The target is a BIG2 domain-containing protein from the Bacteroidota/Chlorobiota group, and the sequence may cover just one of its domains.

Target: MKIEMLLLTVISLFALSCSTEPEPRAHIAVFPTTMTLKVGTSRPASAIVRDYKGIAPTIVWFSRGGAVALFPVSGTLVTVTGRQVGVDAARATVSSYTVDDGFLTVTVTR

Starting nanobody: EVQLVESGGGLVQAGGSLRLSCVASGIDVGGSLLAWYRQPPGNERDWVATIYGRRILYADSVKGRFTVSRDNAKNTLYLQMNSLEPEDTATYYCWDFEYEIWGQGTLVTVSS

Here is the predicted structure of the unmutated complex.
């Protein structure tokens, strides 16, 4: 009776300690997250999908288009070029709703 | 454990040359996104060069003077620095993007 109760207690504690934490949400890590460029100059930015099960989808980069140019627009490594004075955001994304976007804020100066 | 160890820093006269090494363990330099950064005394770290696959990118201030290469057999990233200027004085760091790991740095001092 006491041995059976102890065995059930141990199994229950082990079971209760499993699977109580949610899995990390897949997201895109961007480096750097901020940058400052003069018009006509360039710097690299990088992005990678983290916490994705399986082969991660290809990253695609977007900007609203006023202050920076991005090239190439897909893949881990992008060149960011300052086009006009202003503040812009480069967004790294994939075609899956389950992956949170990554963002790079770019300040372009004269 | 992923580790990056820089070496090859030292004192050099302006116009001279120096080669830095970054020996990696726990990653393969051939498949990694790696970069060189430098931190001048009293300033923030600044980007020097990036290598990923066959793509190599350089900061404007070092183009034509600095060259990145790697030796996959030695698992080592190199920075060849030519035509050194006093403004190149800094601690130079190797950096891996995936693991977000910095080396301990190697000091380069360029005297006039």
């Amino acid at each position: 009776m006491k041995i059976e109760m102890l065995l059930l207690t141990v199994i229950s504690l082990f079971a209760l300690s499993c699977s109580t934490e949610p899995e990390p949400r897949a997201h895109i890590a961007v480096f750097p997250t901020t940058m400052t460029l003069k018009v006509g100059t360039s710097r690299p930015a990088s992005a990678i999908v983290r916490d994705y099960k399986g082969i991660a989808p290809t990253i695609v980069w977007f900007s609203r288009g006023g202050a920076v140019a991005l090239f190439p627009v897909s893949g881990t490594l992008v060149t960011v070029t300052g086009r006009q004075v202003g503040v812009d955001a480069a967004r790294a994304t994939v075609s899956s709703y389950t992956v949170d976007d990554g963002f790079l804020t770019v300040t372009v100066t004269r | 454990e992923v580790q990056l160890v820089e070496s090859g820093g030292g004192l050099v006269q302006a116009g001279g040359s120096l080669r830095l090494s970054c020996v990696a363990s726990g990653i393969d330099v051939g498949g990694s996104l790696l970069a060189w950064y430098r931190q001048p005394p009293g300033n923030e770290r600044d980007w020097v060069a990036t290598i990923y696959g066959r793509r190599i990118l350089y900061a404007d201030s070092v183009k034509g003077r600095f060259t990145v290469s790697r030796d996959n057999a030695k698992n080592t990233l190199y920075l060849q620095m030519n035509s050194l200027e006093p403004e190149d004085t800094a601690t130079y760091y190797c950096w891996d993007f995936e693991y977000e790991i910095w080396g301990q740095g190697t000091l380069v001092t360029v005297s006039s």

The site lies mainly on strands, which carry target residues Phe31, Arg43, Pro44, Ser46, Ile48, Arg50 and Leu77, with Val73, Ser74 and Thr76 in loops. Numbering is sequential along each chain, with no antibody scheme. All structures here are modeled, so every effect on binding is a prediction rather than a measurement.

## Trial 1: CDR1 and CDR3

S32A/F97H/E98F is expected to enhance affinity over the starting nanobody and becomes the working design. In CDR3, His97 keeps the phenylalanine's packing against target Ser46, Ala47 and Ile48 and adds hydrogen bonds to Ser46 and the Ala47 backbone. Its contact with target Phe31 goes, but binder Trp102 now meets that ring.

Binder Phe98, like the glutamate, rests on target Ile48 and hydrogen-bonds through its backbone to target Arg50. CDR1 position 32 makes no lasting contact either way. Histidine's ability to both pack and hydrogen-bond may help, but the three edits share the credit.

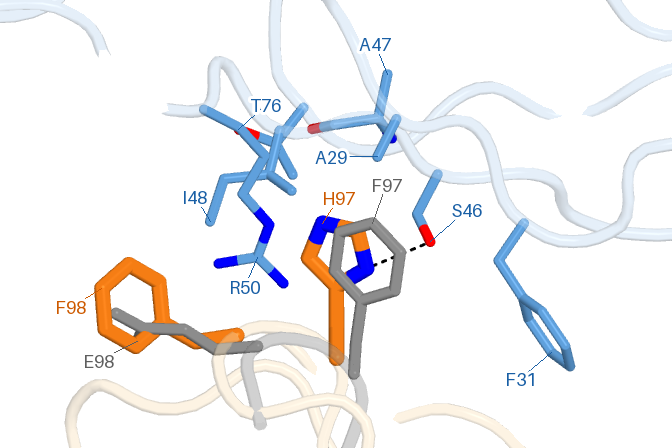
F97H/E98F near target Phe31, Ser46, Ile48 and Arg50, with old side chains gray, new ones orange and target residues blue. These views use one predicted model apiece and draw its polar contacts as dashes; the description keeps to bonds found in a majority of the models.

## Trial 2: position 97

H97R is predicted to destabilize the complex severely. No reliable binding arrangement emerges, and the working design keeps His97. The long, charged arginine probably cannot reproduce the compact ring's fit against target Ser46, Ala47 and Ile48.

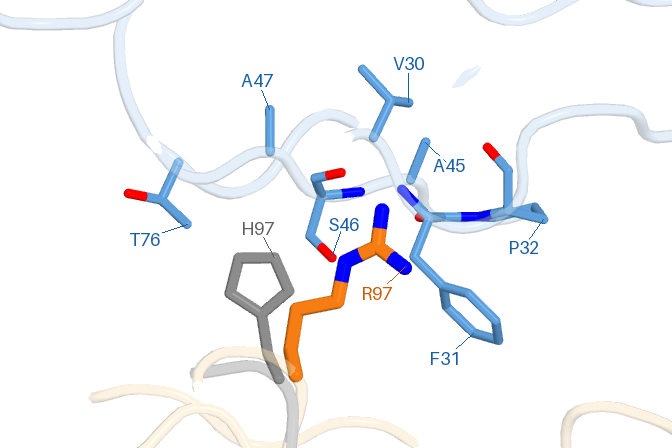
H97R laid onto the earlier design's pose, near target Phe31, Ser46 and Ala47.

## Trial 3: CDR2 and CDR3

L57S/W95M/E100D is far less likely to bind, by the model, and is set aside without a dependable pose. The edits shrink the binder's Leu57, which lay against target Leu77, its Trp95, which met target Phe31, and its Glu100, which formed a salt bridge with target Arg50. Aspartate keeps the charge but has less reach. Any of these could be responsible.

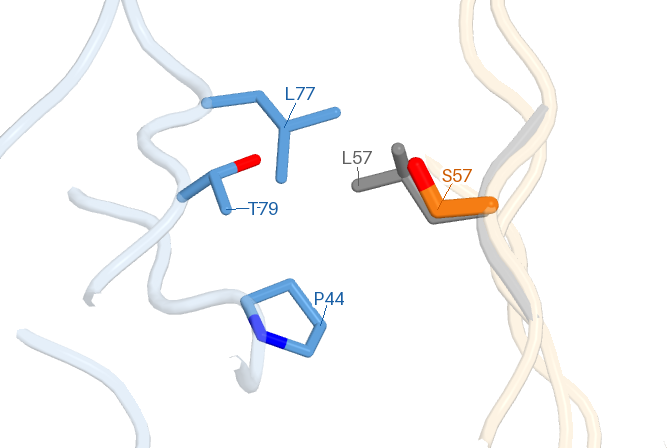
L57S laid onto the earlier design's pose, near target Pro44, Leu77 and Thr79.

## Trial 4: position 57

L57I is expected to reduce affinity, so leucine stays. Both side chains pack from CDR2 against target Leu77, and the contacts do not explain the difference. Isoleucine branches closer to the backbone and may sit less comfortably here.

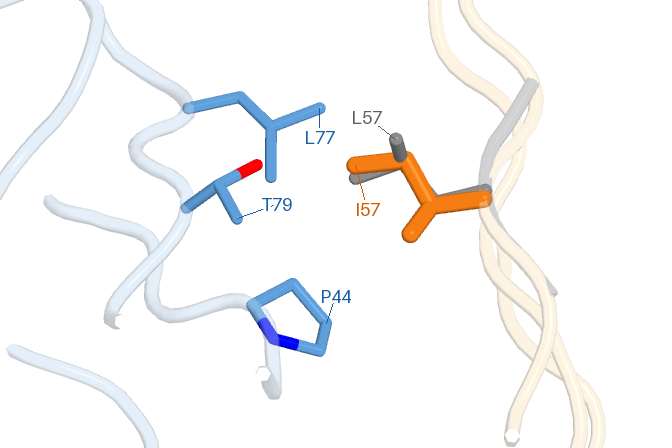
L57I beside target Pro44, Leu77 and Thr79.

## Trial 5: position 97

With H97I, the model finds binding much less likely, and the edit is dropped. The nanobody has no convincing placement. Isoleucine cannot make histidine's side-chain hydrogen bonds, but neither could the starting phenylalanine, so the missing flat ring may also matter beside target Ser46.

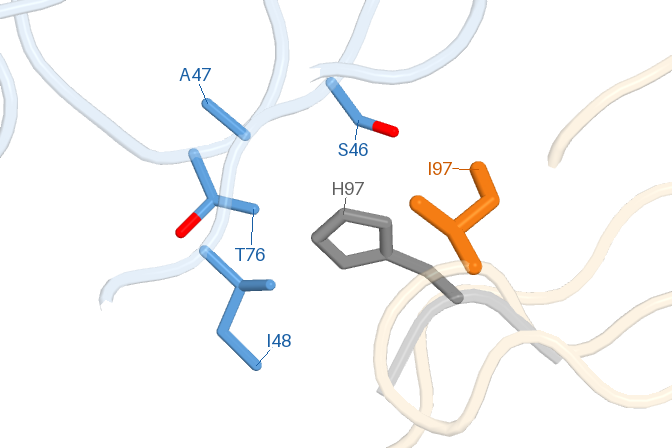
H97I laid onto the earlier design's pose, near target Ser46, Ala47 and Ile48.

## Trial 6: position 52

Y52T is predicted to destabilize the complex greatly and is not kept. Tyr52 in CDR2 covers target Leu77 in the working design, whereas the variant has no well-defined pose. Threonine is probably too small to replace that broad aromatic surface.

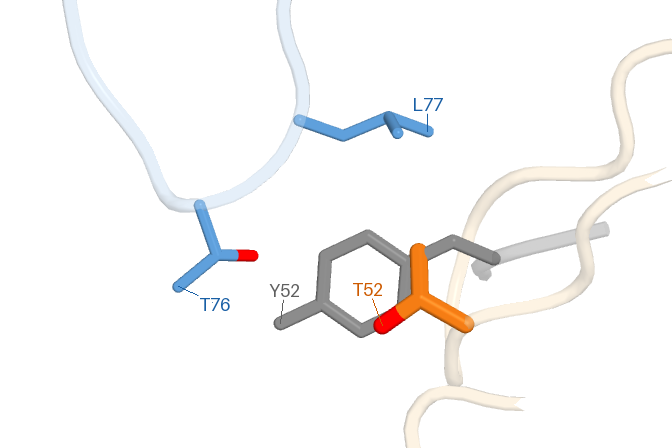
Y52T beside target Thr76 and Leu77.

## Trial 7: positions 57 and 98

The model expects L57F/F98D to reduce affinity, leaving the working design unchanged. Binder Phe57 touches target Leu77 and also reaches Pro44, while binder Asp98 preserves the Ile48 packing and the backbone bond to Arg50.

The losses lie elsewhere. Framework Asp46 gives up its salt bridge to target Arg43, binder Thr50 leaves target Leu77, and binder Arg55 loses its hydrogen bond to the Leu77 backbone. The larger ring may displace its neighbors, though the two edits cannot be separated.

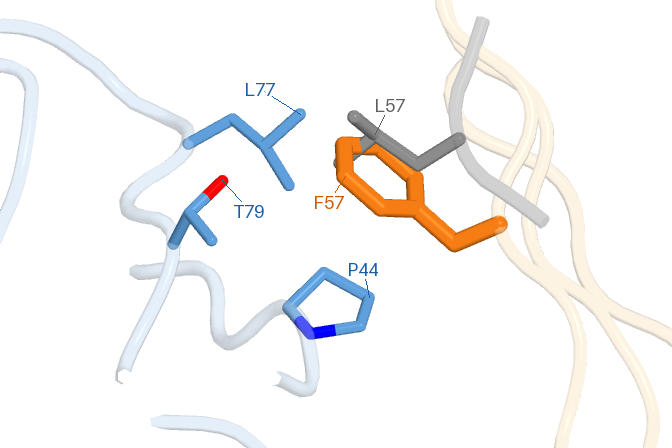
L57F beside target Pro44, Leu77 and Thr79.

## Trial 8: position 31

G31T is predicted to stabilize the complex and joins the working design. Neither glycine nor threonine at this CDR1 position steadily touches the target, but binder His97 gains packing against target Thr76. The benefit is presumably indirect: threonine allows fewer backbone conformations than glycine and may steady the loop.

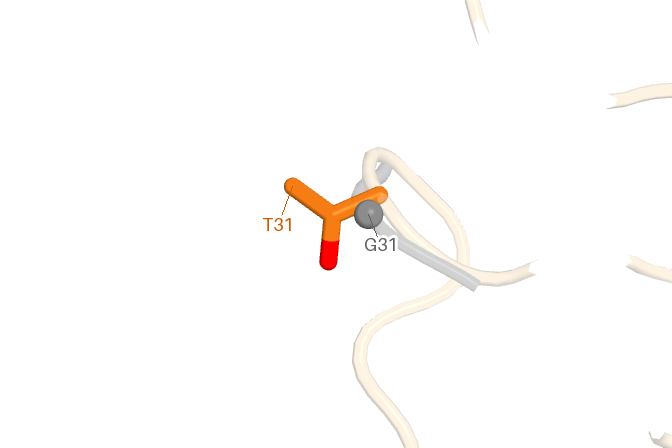
G31T, with no target residue close enough to be drawn.

## Trial 9: positions 57 and 100

L57N/E100W is expected to reduce affinity sharply and is discarded, with no trustworthy pose. Binder Leu57 by now only grazes target Pro44, Leu77 and Thr79, and asparagine makes that spot polar. Tryptophan at binder position 100 cannot form the salt bridge to target Arg50. Losing that charge pair is a plausible cause, but it is not tested alone.

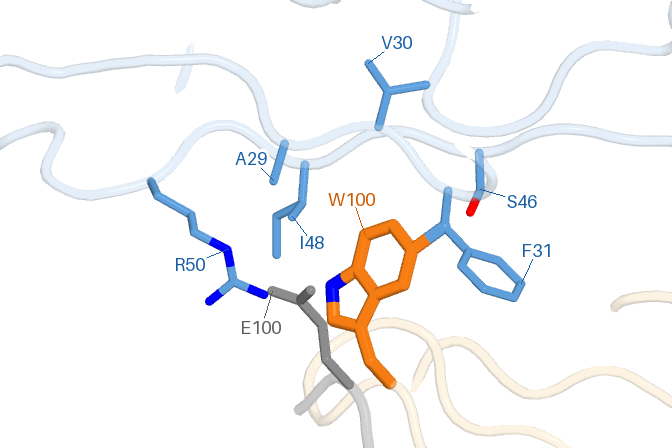
E100W near target Phe31, Ile48 and Arg50.

## Trial 10: three aromatic positions

By the model, Y52H/W95Y/Y99F is far less likely to bind, and it is not carried forward. Its placement is uncertain. Binder Tyr52 on target Leu77 and binder Trp95 on target Phe31 both become smaller rings, while binder Tyr99, which only brushed target Arg50, loses its hydroxyl. Keeping all three aromatic is not enough, perhaps because ring size matters.

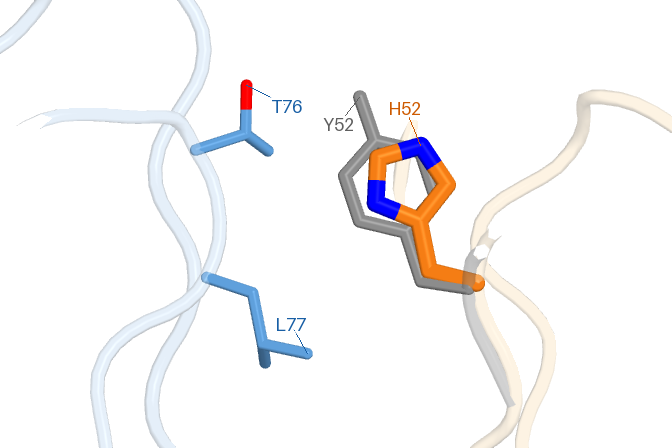
Y52H laid onto the earlier design's pose, near target Thr76 and Leu77.

## Trial 11: positions 54, 97 and 98

A large drop in affinity is expected for R54S/H97I/F98E, so the working design stands. Binder Ile97 packs on target Phe31 and abandons histidine's contacts with Ser46, Ala47, Ile48 and Thr76. Binder Glu98 keeps phenylalanine's contacts, and position 54 has no steady partner before or after.

Binder Leu57 gains packing on target Leu77, as does Glu100 on target Phe31. However, binder Tyr37 and Trp95 leave Phe31, and Leu33 leaves Leu77. The hydrophobic contacts appear rearranged for the worse, consistent with the poor result for H97I alone.

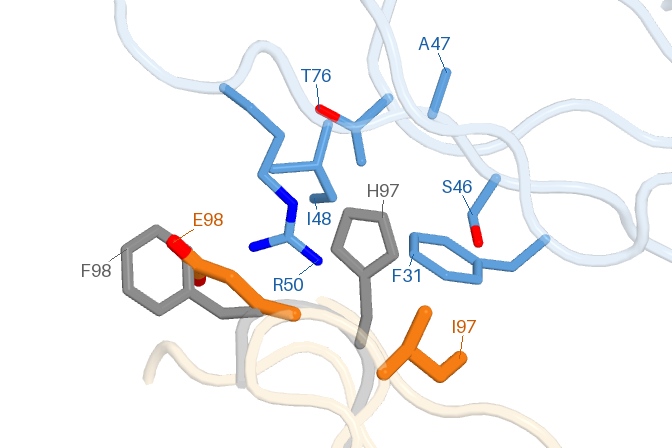
H97I/F98E near target Phe31, Ser46, Ile48 and Arg50.

## Trial 12: positions 52 and 55

Y52E/R55A is predicted to destabilize the complex strongly and is rejected. No clear pose remains. Binder Tyr52 and Arg55 both lay against target Leu77, with the arginine also touching Pro72 and hydrogen-bonding to the Leu77 backbone. A charged glutamate and a short alanine probably cover this nonpolar patch poorly.

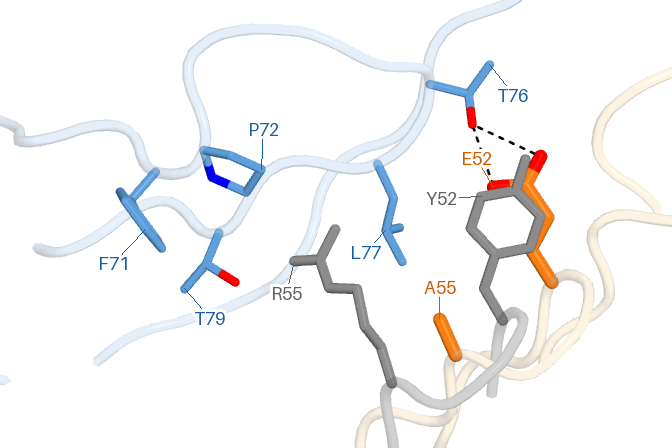
Y52E/R55A near target Pro72, Thr76 and Leu77.

## Trial 13: position 55

R55I makes binding less likely in the model, and the working design retains arginine. Binder Ile55 finds target Val73 but gives up the Pro72 and Leu77 contacts, including the hydrogen bond. Binder Tyr52 shifts from target Leu77 to Ser74, and His97 loses target Thr76. The new hydrophobic contact apparently does not offset these losses.

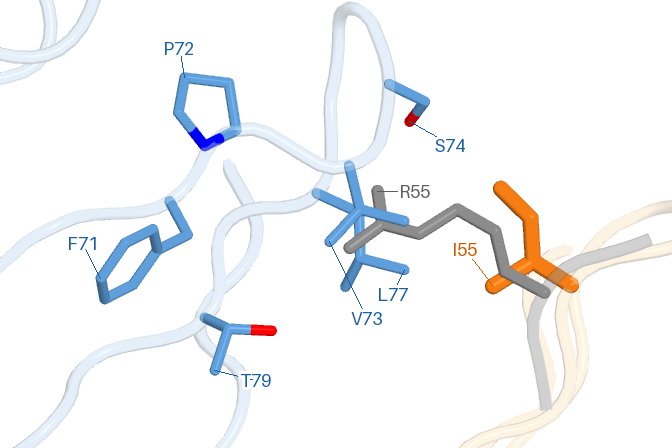
R55I near target Pro72, Val73, Ser74 and Leu77.

## Trial 14: positions 33 and 99

L33T/Y99R is expected to reduce affinity greatly and is left behind, lacking a credible pose. Threonine offers less nonpolar surface where Leu33 of CDR1 met target Leu77. Arginine at binder position 99 puts a positive charge where tyrosine skimmed target Arg50. Lost packing, repulsion or both could account for the result.

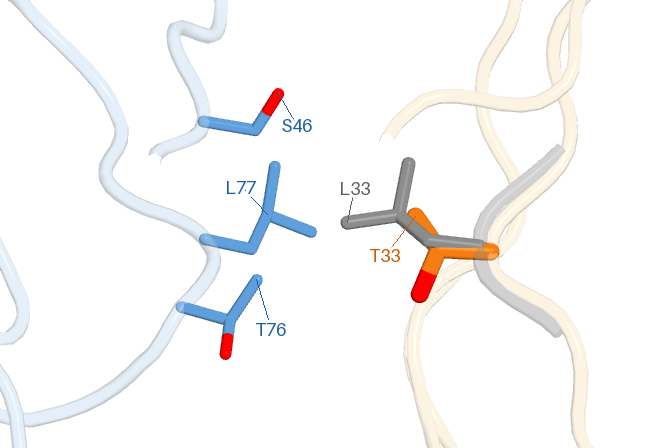
L33T laid onto the earlier design's pose, near target Ser46, Thr76 and Leu77.

## Trial 15: positions 57 and 97

The prediction for L57V/H97D is a much less stable complex, and neither edit is adopted. The model cannot place the variant with confidence. Valine shortens the binder's lightly engaged Leu57, while aspartate replaces the His97 ring with a small charged group beside target Ser46 and Ile48. Earlier results make position 97 the likelier cause, without isolating it.

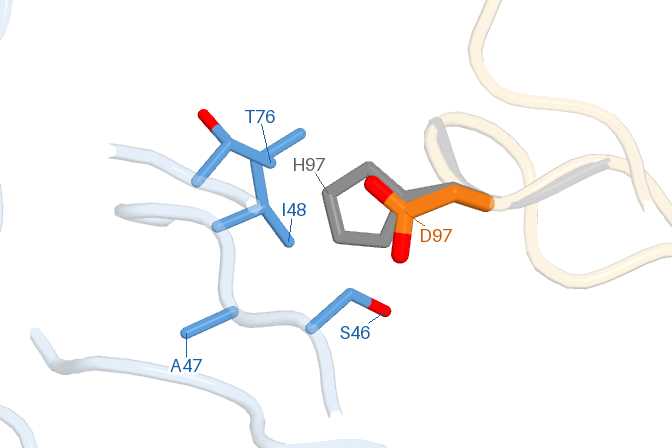
H97D laid onto the earlier design's pose, near target Ser46, Ala47 and Ile48.

## Trial 16: CDR1 and CDR3

L33G/H97R/E100K is much less likely to bind, according to the model, and the working design is unchanged. Again the pose is unresolved. Glycine removes the binder side chain at 33 that met target Leu77, and lysine reverses the charge facing target Arg50. H97R was already very damaging alone, so the cost of the other two is unknown.

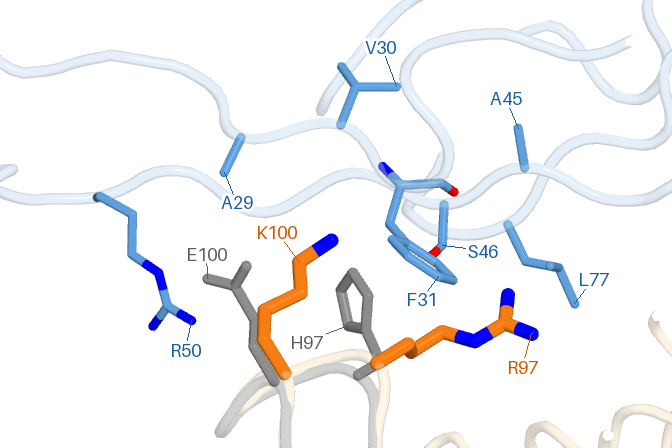
H97R/E100K laid onto the earlier design's pose, near target Phe31, Ser46 and Arg50.

## Trial 17: positions 55 and 99

R55I/Y99N is expected to enhance affinity and becomes the working design. Binder Ile55 again trades target Pro72 and Leu77 for Val73, but this time Tyr52 stays on Leu77. Binder Asn99 has no persistent contact, where tyrosine brushed target Arg50.

Binder Leu57 now packs against target Pro44. His97 releases target Ala47 and Ile48, gaining contact with Phe31 and a backbone hydrogen bond to Arg50. Since R55I alone was unfavorable, Y99N makes the difference in this pairing, perhaps by letting CDR3 resettle. Its effect without Ile55 is untested.

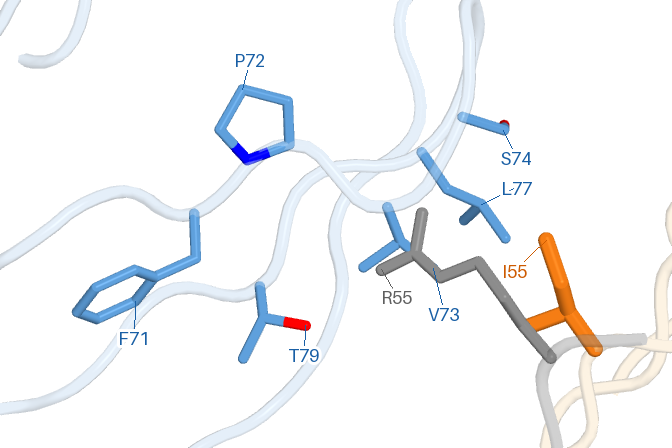
R55I near target Pro72, Val73, Ser74 and Leu77.

## What the predictions favor

The best design overall carries G31T/S32A/R55I/F97H/E98F/Y99N. It is far more likely to bind than the starting nanobody, by the model, and its interface is predicted with confidence.

Final nanobody: EVQLVESGGGLVQAGGSLRLSCVASGIDVGTALLAWYRQPPGNERDWVATIYGRIILYADSVKGRFTVSRDNAKNTLYLQMNSLEPEDTATYYCWDHFNEIWGQGTLVTVSS

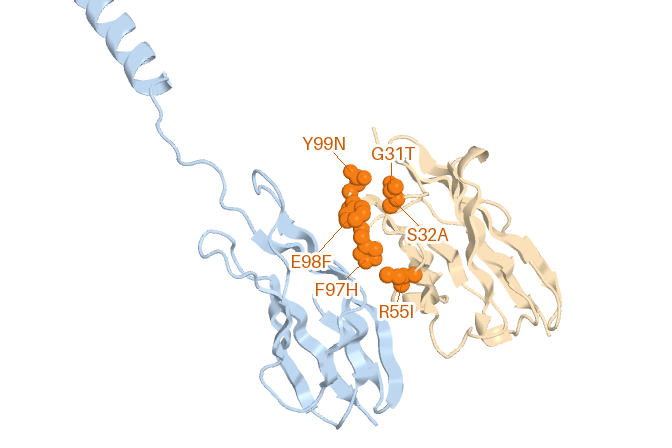
The final complex, with the target pale blue, the binder pale orange and side chains that differ from the start as orange spheres.

The predictions favor nonpolar cover for two target residues. Leu77 is met by binder Leu33, Thr50 and Tyr52, and Phe31 by the rings of binder Tyr37, Trp95, His97 and Trp102. Nearby, binder Trp47 and Leu57 rest on target Pro44. Acidic partners appear to suit the target's arginines, with binder Asp46 facing Arg43 and Glu100 facing Arg50, though neither is tested alone.

At binder position 97, the model favors a flat ring, with histidine also hydrogen-bonding to target Ser46. Position 98 makes the same contacts with varied side chains, and the best design uses phenylalanine against target Ile48. Away from direct contact, threonine is favored at binder position 31, and Ile55 is supported only together with Asn99.

The clearest things to avoid are arginine or isoleucine at binder position 97, threonine at 52 and, less severely, isoleucine at 57. Combinations that shrink Leu33 or Trp95, or replace Glu100, also fare poorly in the predictions, although the blame cannot be assigned to single edits.